Q: The target is a tetratricopeptide repeat protein from Aeromonas: MFLADKTAKKRSRVHYFLGQRLASGQGIEQSYRLAYYHYHKAATAGYLGTQCELGLLSFSGLGVTQNTAKAVTWYKKSAMQGDGEAQLSLGKMYLSGSGVPQDDELAYYWLSKAAAQGEREALLQLWKITEKDIPPLEFDLDSMVAYYELDDLNDPDVQFWLGILASCFIYSQSVLLQPATWFSKAAKQGHRSAQYRLAIHYALGLGVSQSASKADFWYHQAATHNSSPTWQQL

The starting minibinder is: MSKKKKVAEYIKKLARIENPKFEFVIHGFIFIGLKILMKDASPEARKILQEVLDSGNFDPEYLEKALEKMEKAD

A: All structures and binding changes discussed here are computed predictions, not laboratory measurements.

Q: Take F22Y/V25N/G28E/F29M, in the binder's second helix. Phe22 touches target Asp133, Ile134 and Pro135, Val25 meets target Leu165 and Cys168, Gly28 grazes target Trp161, and Phe29 lies among target residues including Leu137, Met144 and Phe169. Does binding drop?

A: Yes, predicted binding drops, so the starting design remains the incumbent. The variant cannot be placed reliably. Adding polar groups to a hydrophobic face may be responsible, but no mutation is isolated.

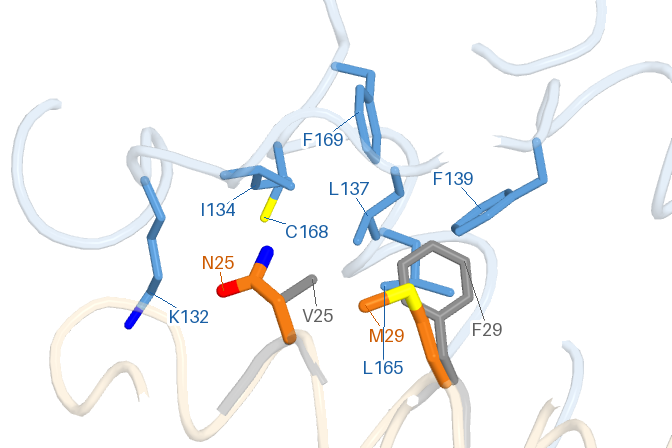
F29M and V25N are overlaid on the earlier pose near target Leu137, Leu165 and Cys168, with old side chains gray, new ones orange and target residues blue. The close-ups each come from a single predicted structure, whose polar contacts are dashed; the text counts only contacts that most of the models share.

Q: Binder Leu53, in the third helix, has no consistent target contact. Would you keep the L53Y variant or drop it?

A: Keep it as the new incumbent; predicted binding improves. Tyr53 rests against target Asp157 and hydrogen bonds to it, while binder Phe31 loses that neighbour. Tyrosine's reach and hydroxyl probably suit this acidic spot.

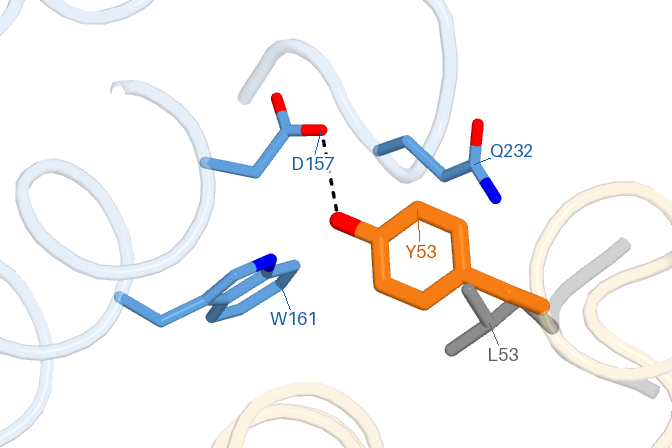
L53Y is shown with target Asp157, Trp161 and Gln232.

Q: Binder Phe31, in the second helix, sits against target Trp161 and Trp231. Does F31W make the binder stickier?

A: No, it is predicted to be far less sticky, and no dependable pose emerges. The larger indole may not fit beside those tryptophans.

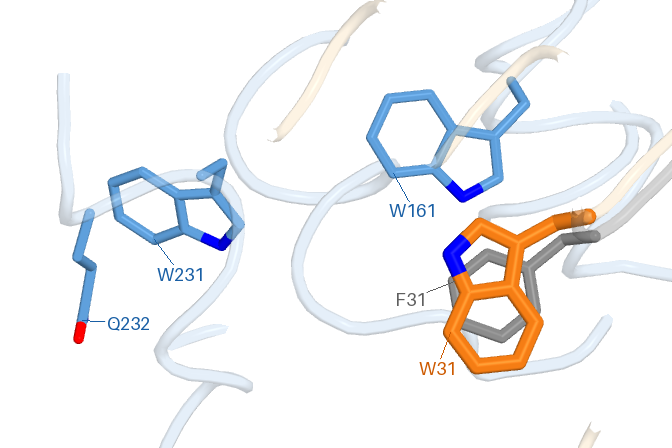
F31W is shown with target Trp161, Trp231 and Gln232.

Q: Binder Lys3, in the first helix, touches target Tyr147 and hydrogen bonds to its backbone. Does K3R favour or disfavour binding?

A: It disfavours modelled binding. Arg3 bonds to the backbone of target Tyr148 instead and touches Glu149. The binder shifts, and its Ile17 leaves target Pro135, so accommodating the broader guanidinium may cost packing elsewhere.

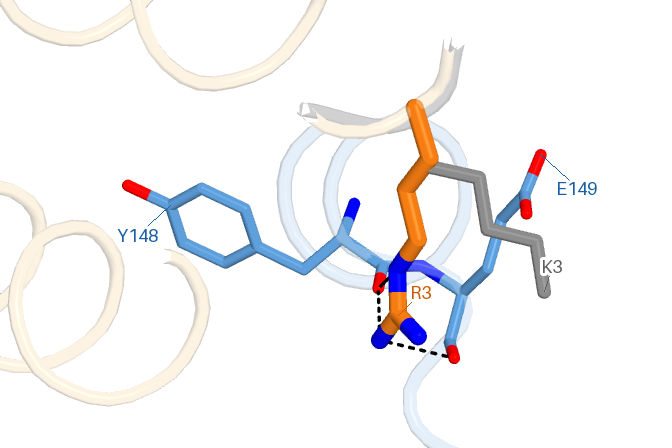
K3R appears near target Tyr148 and Glu149, with the old binder overlaid on the new pose.

Q: Binder Phe29 contacts target Leu137, Met144, Leu165 and Phe169. Along the same helix, Lys35 forms salt bridges with target Asp155 and Asp157. Does F29H/K35Q hurt binding?

A: Yes, it badly hurts predicted binding, leaving the placement uncertain. Histidine brings polarity to a greasy patch and glutamine lacks the charge for salt bridges, so either could contribute.

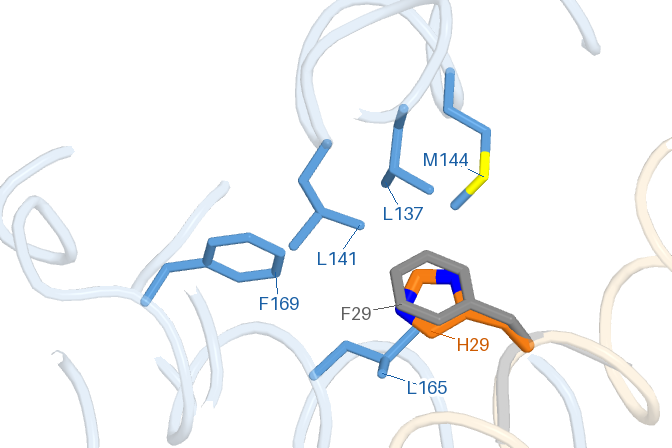
F29H is overlaid on the earlier pose among target Leu137, Met144, Leu165 and Phe169.

Q: Binder Asp54, in the third helix, makes no lasting contact with the target. Judge D54L: does binding drop?

A: Yes, computed binding drops. Leu54 finds no steady partner either, and the pose moves. The contacts don't explain the loss.

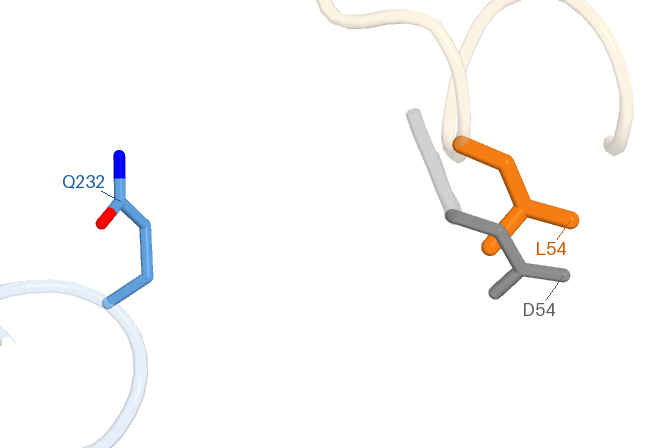
D54L is shown with target Gln232.

Q: In the binder's second helix, Phe24 meets target Trp161 and Ile164, and Val25 now meets target Ile134 and Cys168. Would you keep F24M/V25I or drop it?

A: Keep it; predicted binding improves, and both mutations join Tyr53 in the incumbent. Met24 retains target Ile164, while Ile25 reaches target Trp127, Leu165 and Cys168. Isoleucine's extra carbon may fill this hydrophobic surface better, though methionine's flexibility could also matter.

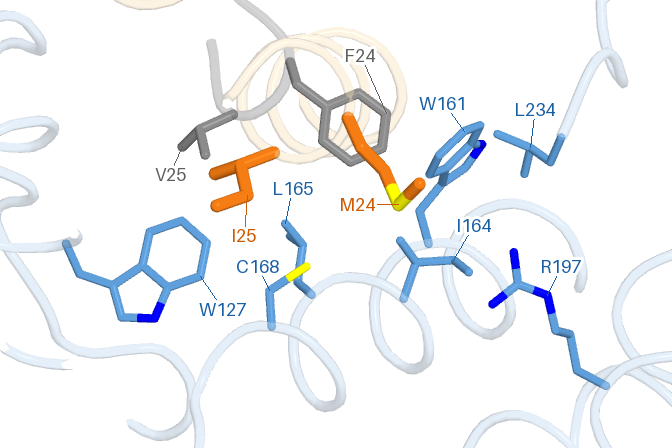
F24M and V25I are shown with target Trp127, Trp161, Ile164, Leu165 and Cys168.

Q: The incumbent's Phe29 lies against target Leu137, Met144 and Leu165. Does F29Y make it stickier?

A: Yes, stickier by prediction, and the mutation is carried forward. Tyr29 keeps those neighbours, adds target Phe169 and hydrogen bonds to the backbone of target Phe139. Binder Lys13 also gains a salt bridge to target Glu138. The ring probably preserves the packing while the hydroxyl adds a polar anchor.

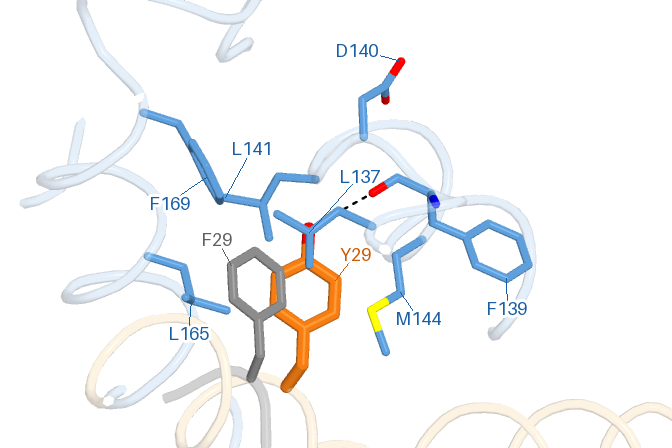
F29Y is shown with target Leu137, Phe139, Met144, Leu165 and Phe169.

Q: Consider L14M/I32H/K35R/D54E. Binder Leu14 grazes target Leu137, and Asp54 brushes target Pro229 and Trp231. Binder Ile32 nestles among target Met144, Leu150, Val158, Trp161 and Leu162, while Lys35 pairs with target Asp155 and Asp157. Does this variant favour or disfavour binding?

A: It strongly disfavours predicted binding, with no trustworthy pose to inspect. A polar histidine in Ile32's hydrophobic seat is a plausible cause, but the mutations cannot be separated.

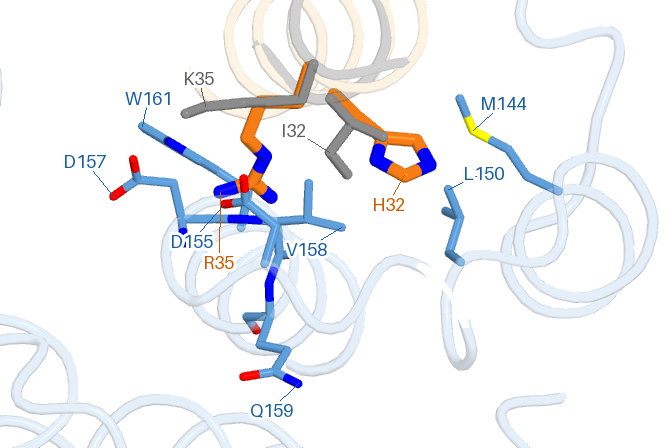
I32H and K35R are overlaid on the earlier pose near target Leu150, Asp155, Asp157 and Trp161.

Q: Binder Phe22 touches target Ile129 and Ile134, Tyr29 occupies the patch around target Met144, Lys39 meets target Leu153, and Tyr53 contacts target Asp157 and Trp231. Does F22T/Y29K/K39E/Y53R hurt binding?

A: Yes, modelled binding suffers severely, and the binder's position is unresolved. Stripping out aromatic rings and putting lysine in a hydrophobic patch are both likely costs.

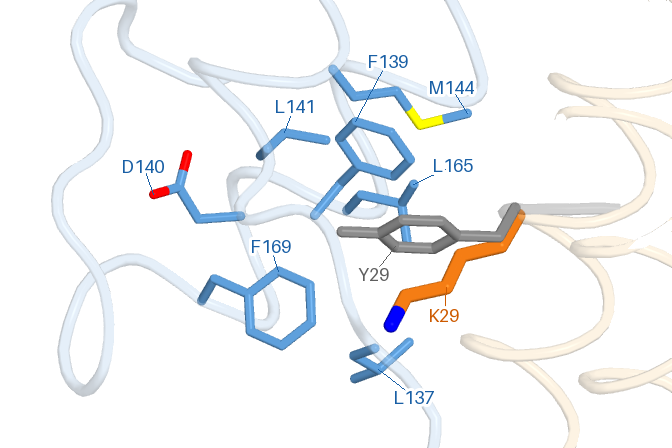
Y29K is overlaid on the earlier pose among target Leu137, Met144, Leu165 and Phe169.

Q: Binder Ile25 touches target Leu165, Cys168 and Phe169, while Tyr29 packs alongside and bonds to target Phe139's backbone. Judge I25V/Y29S: does binding drop?

A: Yes, it drops sharply in the prediction. Val25 keeps the same neighbours, but Ser29 only skims target Met144 and Leu165, loses the hydrogen bond, and sits in a shifted pose. The missing ring seems the likelier cause, suggesting that a hydroxyl alone is not enough.

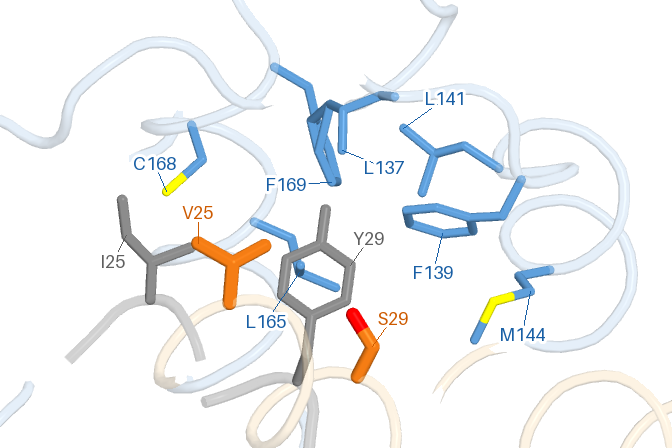
I25V and Y29S are shown with target Met144, Leu165, Cys168 and Phe169.

Q: Binder Ile17, in a loop, leans on target Pro135. Would you keep I17V or drop it?

A: Either way; predicted binding hardly shifts, and the incumbent keeps Ile17. Val17 only brushes Pro135, and binder Lys13 loses its salt bridge. Perhaps in compensation, binder Phe22 picks up target Asp133 and Pro135, and Tyr29 bonds to target Leu141's backbone.

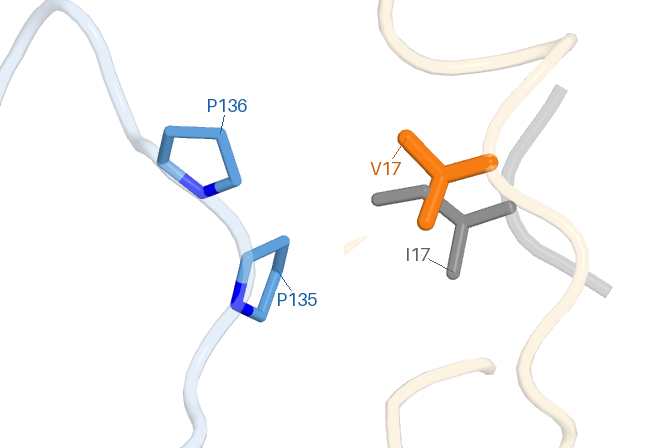
I17V is shown with target Pro135 and Pro136.

Q: Binder Phe22 rests on target Ile129 and Ile134. Binder Tyr53 touches target Asp157 and Trp231, with a backbone hydrogen bond to the latter. Does F22L/Y53L make the binder stickier?

A: No, it is expected to be much less sticky. Neither leucine holds a steady contact, the pose changes, and binder Tyr29 loses its bond to target Phe139. Undoing the helpful L53Y probably contributes, though Leu22's share is unknown.

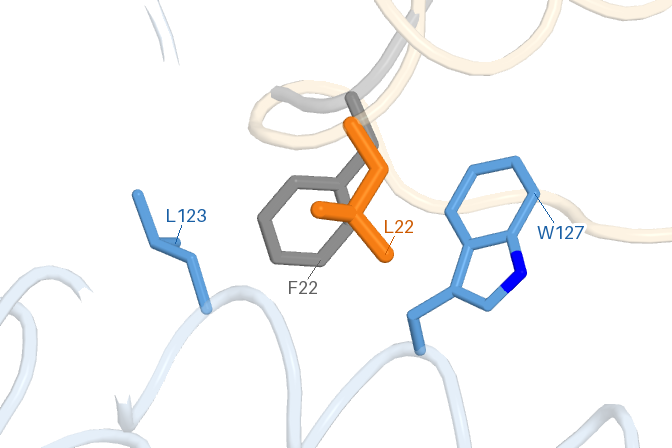
F22L appears near target Leu123 and Trp127, with the old binder overlaid on the new pose.

Q: Y53V alone replaces that same binder ring beside target Asp157 and Trp231. Does it favour or disfavour binding?

A: It heavily disfavours computed binding. Val53's backbone hydrogen bonds to target Trp231 and Gln232, but the packing is gone, and binder Met24 loses target Ile164. Valine is probably too short to stand in for tyrosine.

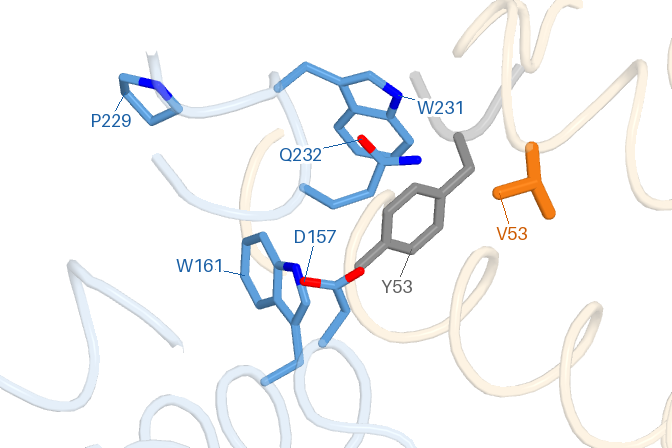
Y53V is shown with target Asp157, Trp231 and Gln232.

Q: In the binder's second helix, Lys21 grazes target Lys128 and Ile129, Phe22 meets target Ile129 and Ile134, His27 has no regular partner, and Phe31 touches target Trp161 and Trp231. Does K21A/F22L/H27Y/F31V hurt binding?

A: No, it helps predicted binding, and this variant becomes the incumbent. In a shifted pose, Ala21 lightly touches the target around Ala115, Leu22 meets target Leu126 and Trp127, Tyr27 reaches target Trp161 and Leu234, and Val31 keeps Trp161. Binder Tyr10 trades target Glu138 and Phe139 for Ile134. Smaller side chains may let the helix reseat while Tyr27 adds packing, but no single mutation can take the credit.

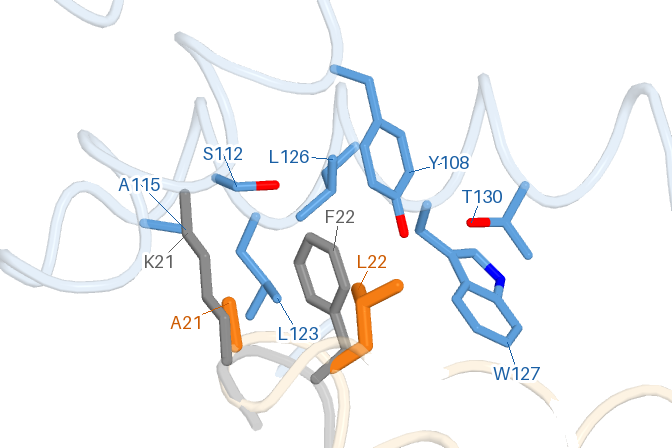
K21A and F22L appear near target Ala115, Leu123, Leu126 and Trp127, with the old binder overlaid on the new pose.

Q: Which design comes out best overall?

A: The one carrying K21A/F22L/F24M/V25I/H27Y/F29Y/F31V/L53Y, which has a confidently modelled interface and far better predicted binding than the start: MSKKKKVAEYIKKLARIENPALEMIIYGYIVIGLKILMKDASPEARKILQEVYDSGNFDPEYLEKALEKMEKAD

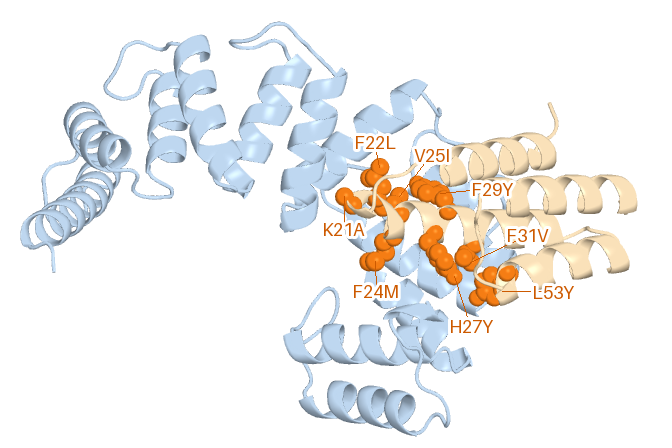
The final complex shows the target in pale blue and the binder in pale orange, with side chains that differ from the start as orange spheres.

Q: What does this target want from a binder?

A: The predictions favour a hydrophobic face on the second helix. Binder Ile25, Tyr29 and Ile32 together cover target Trp127, Met144, Leu150, Trp161, Leu165 and Phe169. Position 29 does best with tyrosine, although its hydrogen bond is absent from the final pose. Binder Met24, Tyr27 and Val31 gather around target Trp161. Leucine at 22 appears in both a losing and a winning variant, so its value may depend on context.

At the edges, the favoured design has Tyr53 bonding to target Asp157 and Lys35 pairing with target Asp155 and Asp157. Lysine beats arginine at position 3, by target Tyr147.

The predictions argue against tryptophan at 31, small aliphatic residues at 53 and leucine at 54. They also discourage polar replacements at 25 and 32, and histidine, lysine or serine at 29, though that evidence comes only from combined mutations.